Q: The target is a putative pre-16S rRNA nuclease from Pseudomonadota: MTAASCSITEPVTDNSRTDGGIAPQAPLPPAFSTPLLALDIGTIRIGVAVCDRLGISCRGVTCLMRRDTGWPKQLGKLVSEYGAKGIVAGLPKNMDGTEGVQAADARSAVKELGRHLKLPVVFQDERLSSWTAKERLYGQGLSEKKVKERLDQTAAAVILEDFLSAHPGIAGKYR

The starting design is a 77-residue minibinder: GLVERAIRIFQEVQDNIESGQPPHPALRRFSAIVRGLPLAEQREVNRRTRRLARERGFPEFYEVFYENVFRPLGIPR

Predicted complex (target, then binder):
Amino acid sequence: MTAASCSITEPVTDNSRTDGGIAPQAPLPPAFSTPLLALDIGTIRIGVAVCDRLGISCRGVTCLMRRDTGWPKQLGKLVSEYGAKGIVAGLPKNMDGTEGVQAADARSAVKELGRHLKLPVVFQDERLSSWTAKERLYGQGLSEKKVKERLDQTAAAVILEDFLSAHPGIAGKYR
Amino acid sequence: GLVERAIRIFQEVQDNIESGQPPHPALRRFSAIVRGLPLAEQREVNRRTRRLARERGFPEFYEVFYENVFRPLGIPR
């Protein structure tokens, strides 16, 4: 944590508000349910993952380029393709739970996305998502190159898994 | 055997959904077991899970397993 801190949090949509104790879950936006997309928002690339209506699987889908000014429209096409009812955005907090430059950048990207999409967005703590994604990919026996190719979208899948674990009633029920 | 274990985990995913517990960890365990099976046993697990979901009137449940486990292995429905 060497960057200047940014202490702004949005409690309504910030499901990542934990600081060493058990944080209560923030209320979810109305109609926030599966299927969901999840975003691992980096300064260069955005990893995208999706879950099914039943919340059973979370899988990486693709990676979008931040410098492509059309990335919010590309995400909108994915929302339509998967019938997503909400977006879970990773919030890359510092390991001590504070928000720094990376968290501020992620919040800025979500604000930009909100100008293009009317879909609700909820933040999820993703402090360990990249490490977990690497462990998962190396555990599959993939080469260093293949791990790098899939890392961002796998981290997005981890973010989504963590979100679903924190909200066990969110998935649709089967009959 | 491992086929029977995969079938039990398939049912665990359903139990988790019904009890409000997260189902995705069990899906990952199912996938790991099935990927390690010989092709004939992969096909047997596919057939049995499809049948179980159909018998319970829930083909959508099986479709999640097809898309995430069997289709990537090249196994048809």

What is the site like?

A: One side is the target stretch D52, R53, L54, G55, I56 and S57, with R59 nearby, so two hydrophobic side chains lie among polar and charged ones. Target helices supply R136, Q140, E161, L164 and S165, and the C-terminal tail adds P168, Y174 and R175. All structures and outcomes here are computed, with changes in binding judged by how a structure prediction model scores the interface and never by experiment.

Q: Each trial makes a substitution in the parent sequence, meaning the best design so far. What does N68->L do?

A: N68 is in the binder's fourth helix, and its contacts are unknown because the starting design cannot be placed reliably on the target. The variant is inferior by the score. Its placement is also uncertain, so contacts offer no explanation.

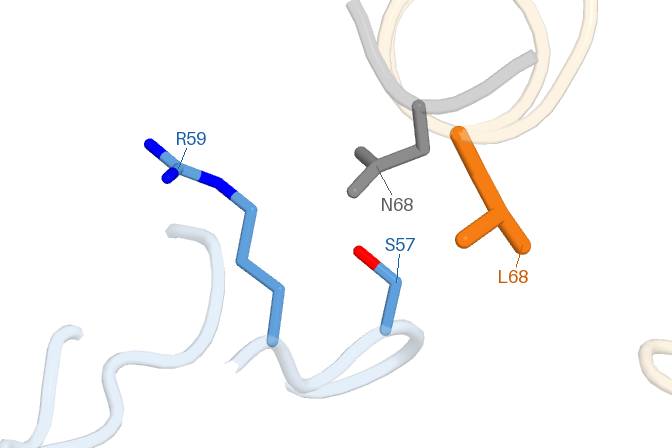
N68->L is shown with target S57 and R59, with the old side chain in gray, the new one in orange and target residues in blue. Throughout, dashed lines are the polar contacts of just the one model drawn; only those that persist from model to model count as bonds in the text.

Q: What about P23->W?

A: This proline, in the binder's second helix, likewise has no partners that can be assigned. Tryptophan is inferior by the score. There is still no dependable pose to interpret, and the starting design remains the parent sequence.

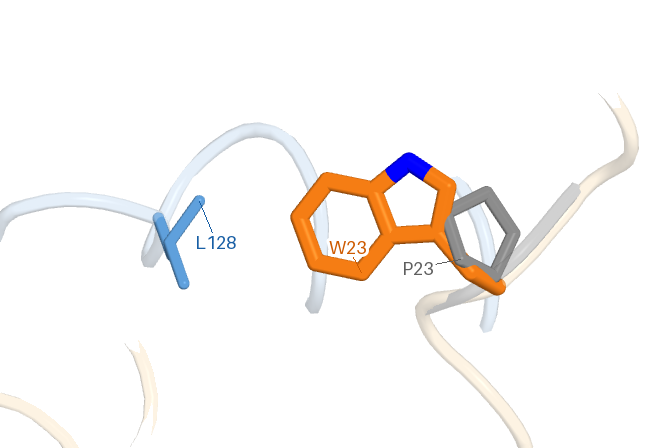
P23->W is shown with target L128, with the old binder laid onto the new pose.

Q: And F61->V?

A: F61 lies in the binder's fourth helix, again with no trustworthy contacts. The variant is far superior by the score and becomes the parent sequence. The binder now takes a well-defined pose, with V61 against target I56. A plausible reading is that valine fits a tight hydrophobic space where the phenylalanine ring is too bulky.

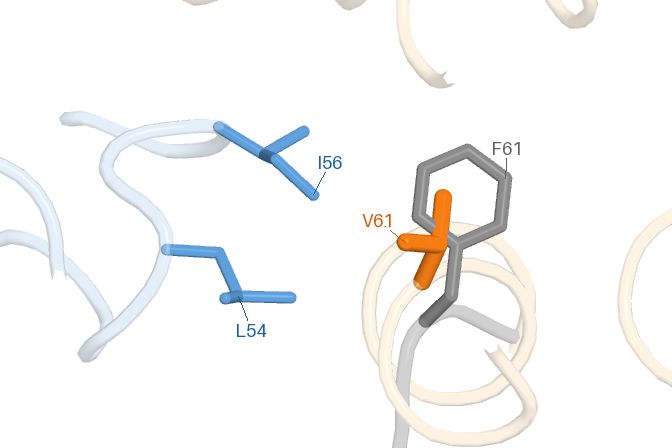
F61->V is shown with target L54 and I56.

Q: How does V61->L compare?

A: It replaces the valine resting on target I56, and by the score it is far inferior. Leucine only grazes target L54 and I56. Binder I17 loses target L54, while binder F58 picks it up and binder H24 meets target S165. Leucine is hydrophobic too, so its extra length or different branching probably shifts the fit.

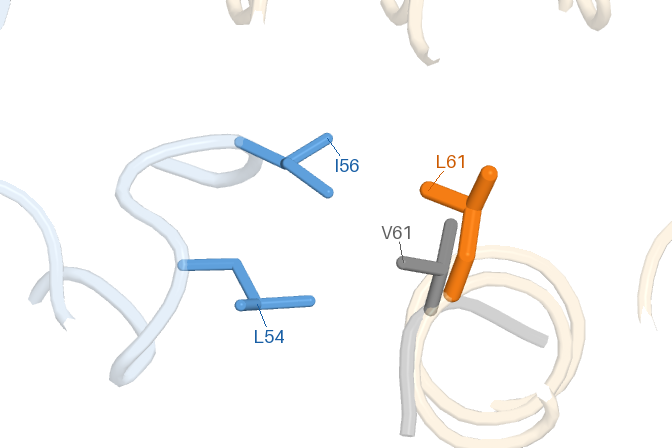
V61->L is shown with target L54 and I56.

Q: What happens with N68->E?

A: In the parent sequence, binder N68 forms a hydrogen bond with target S57. The variant is about level by the score, so asparagine stays. Glutamate keeps that bond and also packs against S57, which suggests that either polar side chain can serve the serine's hydroxyl.

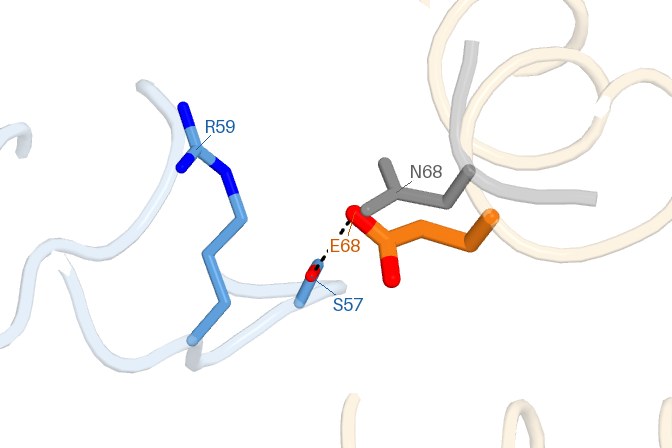
N68->E is shown with target S57 and R59.

Q: What does H24->L change?

A: H24, in the binder's second helix, lies against target E161 and L164 and hydrogen bonds to the E161 backbone. Its own backbone bonds to that of target G55. Leucine is far inferior by the score, and the binder no longer has a reliable pose. Leucine's side chain cannot form hydrogen bonds, so the substitution may remove a polar anchor.

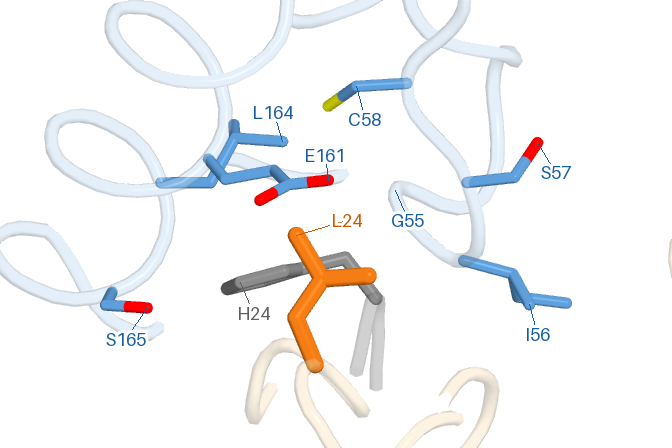
H24->L is shown with target G55, I56, S57, C58, E161, L164 and S165.

Q: How does G57->L fare?

A: Binder G57 sits in the loop before the fourth helix, just brushing target Y174 and R175. By the score, the substitution is inferior. Leucine finds no consistent partner, and three contacts disappear: the salt bridge from binder E18 to target R175, the backbone bond from binder G20 to target G169, and the packing of binder P22 against target S165. Leucine may disturb the way the target's tail lies against the binder.

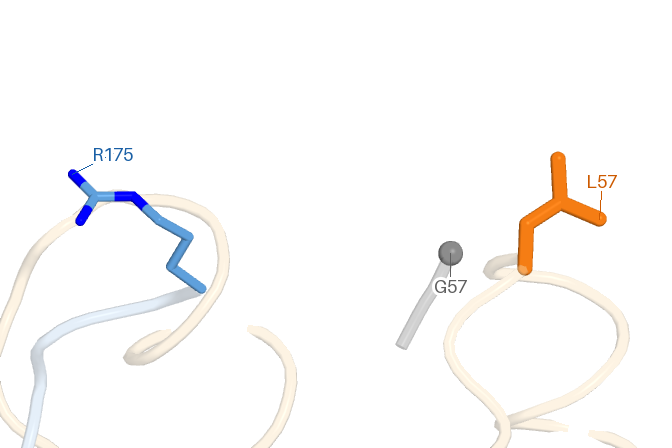
G57->L is shown with target R175.

Q: And V61->S?

A: This exchanges the binder valine touching target I56 for a small polar residue. The result is far inferior by the score, and the pose becomes uncertain. A hydroxyl is probably a poor partner for the hydrocarbon side chain of I56.

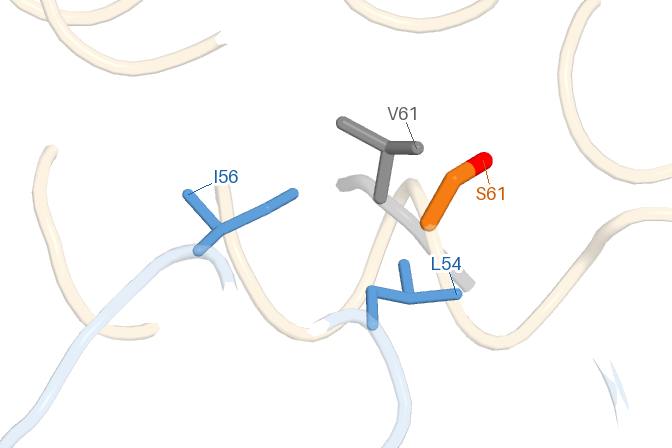
V61->S is shown with target L54 and I56.

Q: What comes of G20->W?

A: G20, in the loop after the binder's first helix, shares a backbone hydrogen bond with target G169. Tryptophan is inferior by the score. It leans on target P168, and binder F58 gains a backbone bond to target Y174, but the G169 bond goes, as does the salt bridge from binder E18 to target R175. The new contacts apparently do not repay those losses.

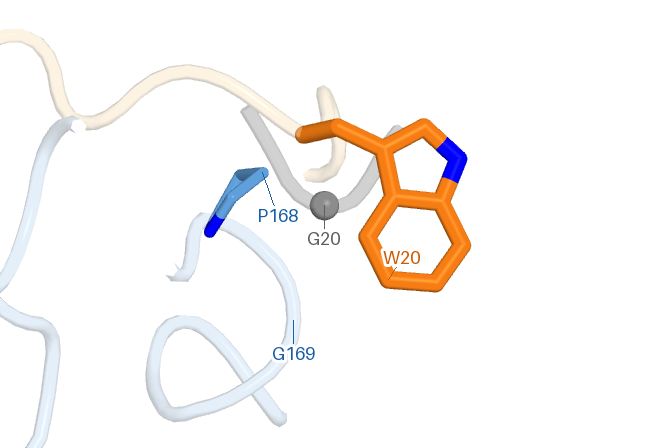
G20->W is shown with target P168 and G169.

Q: What about F58->M?

A: Binder F58 is a loop residue lying against target Y174 and R175. Methionine is superior by the score and joins V61 in the parent sequence. M58 keeps the Y174 contact, binder I17 and V61 now reach that tyrosine too, and binder E60 gains a backbone bond to it. In exchange, binder I17, E18 and G20 lose their links to target L54, R175 and G169, respectively. The flexible methionine may let the binder gather more closely around Y174.

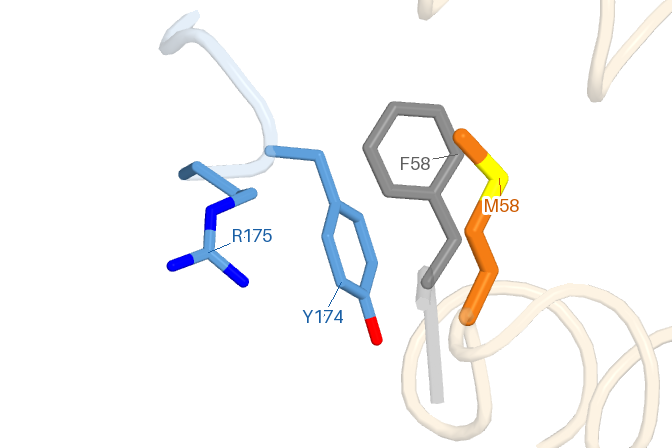
F58->M is shown with target Y174 and R175.

Q: How does H24->F turn out?

A: Binder H24 now touches target I56, E161 and L164, hydrogen bonds to S165 and keeps its backbone bond with G55. Phenylalanine is far inferior by the score. Only packing against E161 remains. Since neither this ring nor leucine can stand in for histidine, its polar nitrogens and compact shape probably matter.

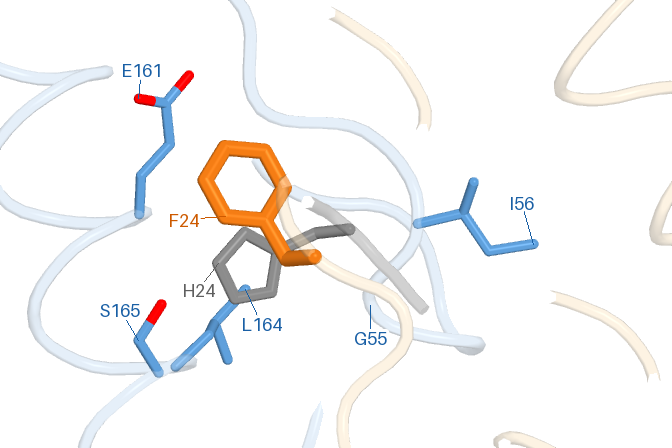
H24->F is shown with target G55, I56, E161, L164 and S165.

Q: What does E60->A do?

A: E60, in the binder's fourth helix, forms a salt bridge with target R53, rests against L54 and Y174, and has a backbone bond to Y174. The variant is inferior by the score. Alanine retains only the Y174 contacts. Among other shifts, binder P59 gains target Y174 while binder I17 loses it, and binder N68 loses its bond to target S57. Giving up R53 and L54 may account for the drop in this parent sequence.

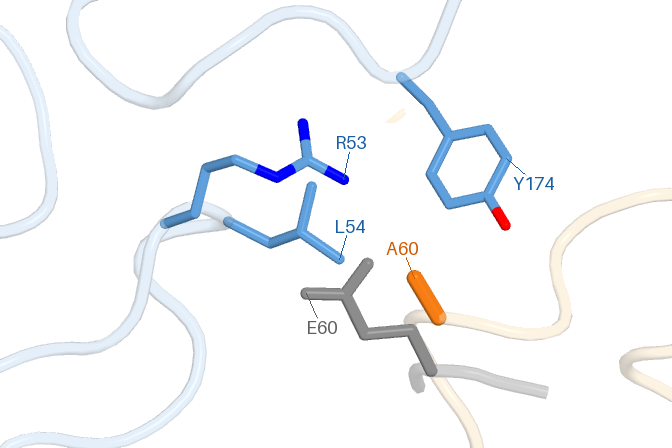
E60->A is shown with target R53, L54 and Y174.

Q: And E60->Q?

A: This keeps the size of the glutamate that pairs with target R53 but removes its charge. It too is inferior by the score. Glutamine hydrogen bonds to R53 and holds on to target Y174, though not L54. Binder I17 again loses Y174, while binder P22 gains target S165. A neutral hydrogen bond seems not to replace the salt bridge here.

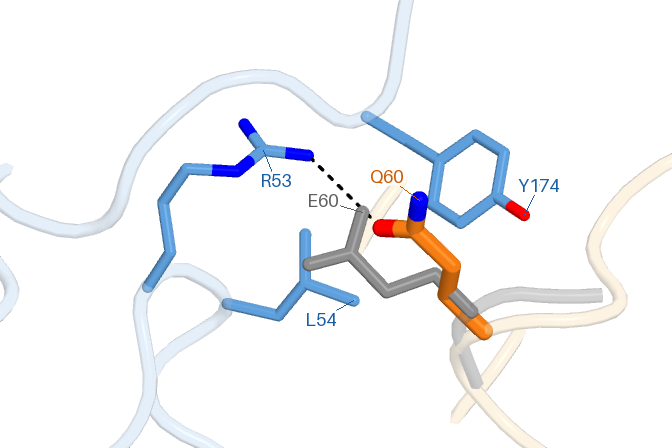
E60->Q is shown with target R53, L54 and Y174.

Q: What happens with L27->F?

A: L27, in the binder's second helix, sits against target I56 and S57. By the score, phenylalanine is far superior, and it enters the parent sequence alongside M58 and V61. It touches the same two residues, while binder N68 gains packing with target S57 and a hydrogen bond to target R59. Binder I17 loses target Y174, and binder R28 loses a salt bridge with target E161. The larger ring probably fills the space over I56 and S57 more completely.

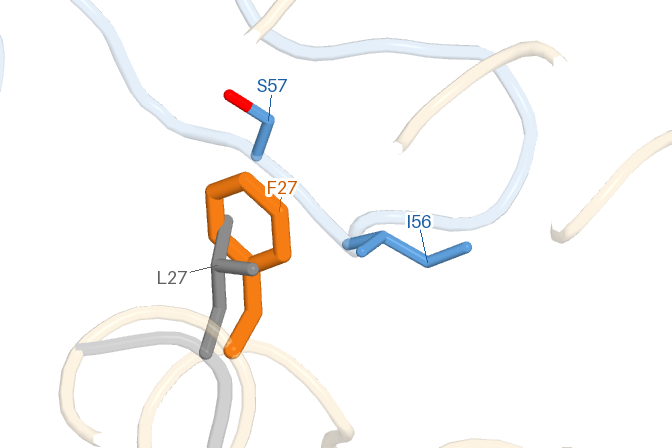
L27->F is shown with target I56 and S57.

Q: How about F27->D?

A: The binder ring covering target I56 and S57 gives way to a short, charged side chain. That is far inferior by the score. Aspartate still touches both and adds a hydrogen bond to S57. The binder's I17 and R28 contacts return, while its N68 stops packing against S57. The added bonds likely cannot offset losing hydrophobic cover and placing a charge beside I56.

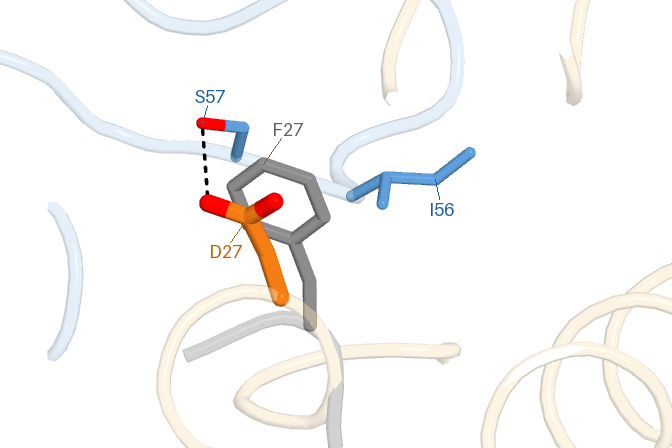
F27->D is shown with target I56 and S57.

Q: What does V61->A give?

A: Binder V61 now contacts target I56 and Y174. The score is essentially unchanged, and valine stays. Alanine only skims target L54, I56 and Y174, while binder I17 regains Y174. A small nonpolar residue seems to suffice, perhaps because F27 now helps cover I56. The serine and leucine trials use an earlier parent sequence, so the comparison with them is indirect.

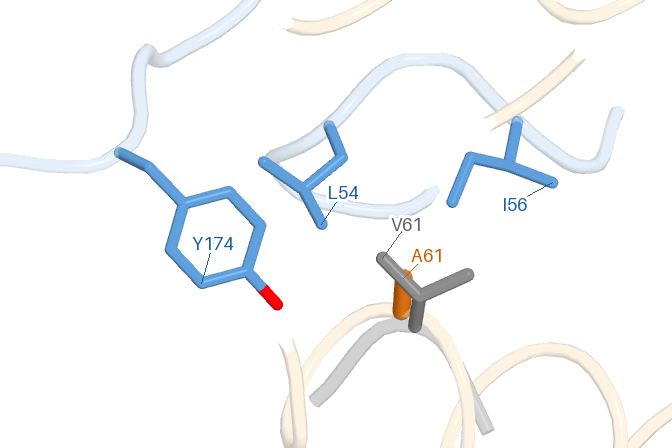
V61->A is shown with target L54, I56 and Y174.

Q: And G57->E?

A: The binder's loop glycine has only glancing contact with target Y174 and R175. Glutamate is roughly equal by the score and is not carried forward. Its contact is just as faint, with no salt bridge to R175, though binder R28 pairs with target E161 again. Glycine thus appears dispensable, and the leucine result may reflect that side chain or its different parent sequence.

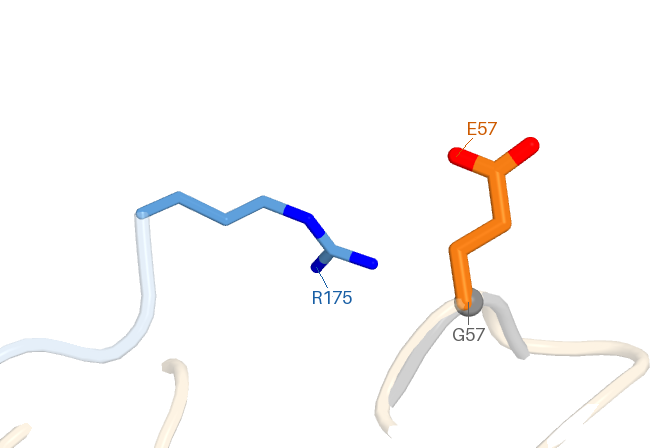
G57->E is shown with target R175.

Q: What does E60->A do in the current parent sequence?

A: Binder E60 still pairs with target R53 and contacts L54 and Y174. This time alanine is about even by the score, and glutamate is retained. As before, alanine keeps only the packing and backbone bond with Y174. With F27 present, the interface may depend less on the salt bridge, so the same substitution can cost less in a different setting.

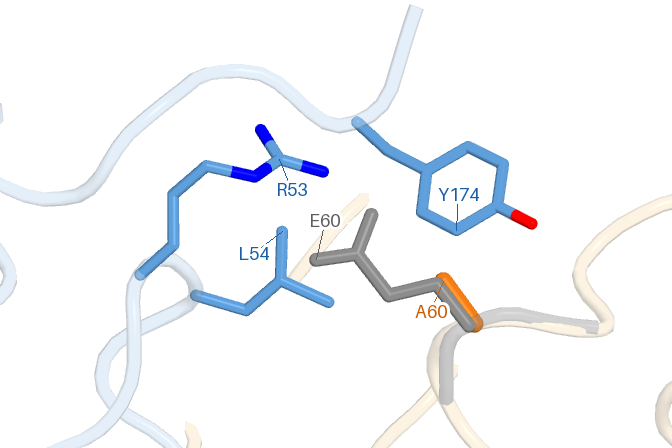
E60->A is shown with target R53, L54 and Y174.

Q: Which design is best overall?

A: The one carrying L27->F + F58->M + F61->V, which is far superior to the start by the score and has a confidently predicted interface: GLVERAIRIFQEVQDNIESGQPPHPAFRRFSAIVRGLPLAEQREVNRRTRRLARERGMPEVYEVFYENVFRPLGIPR

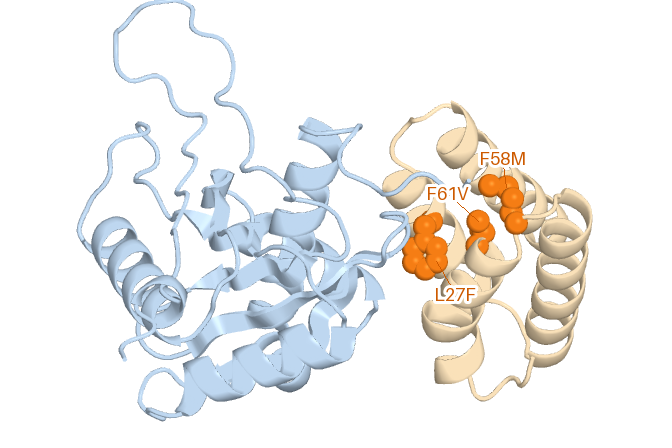
The whole final complex is shown with the target in pale blue, the binder in pale orange and the side chains that differ from the start as orange spheres.

Q: What does this target want from a binder?

A: The predictions favor a fitted hydrophobic surface around target I56, built from binder V13, I17, P23, F27, V61, V64 and F65. Position 27 does best with an aromatic ring, while position 61 suits a small nonpolar residue such as valine or alanine. They also favor histidine at 24, hydrogen bonding to target S165 and the E161 backbone, and methionine over phenylalanine at 58, against target Y174.

The polar contacts around that core allow more freedom. Binder N68 bonds to target S57 and R59, and glutamate is tolerated there in an earlier parent sequence. The salt bridge from binder E60 to target R53 appears helpful before F27 is present and optional afterward. The predictions argue against aspartate at 27, bulky residues or serine at 61, hydrophobic replacements for H24, and large hydrophobic side chains in place of the binder's loop glycines G20 and G57.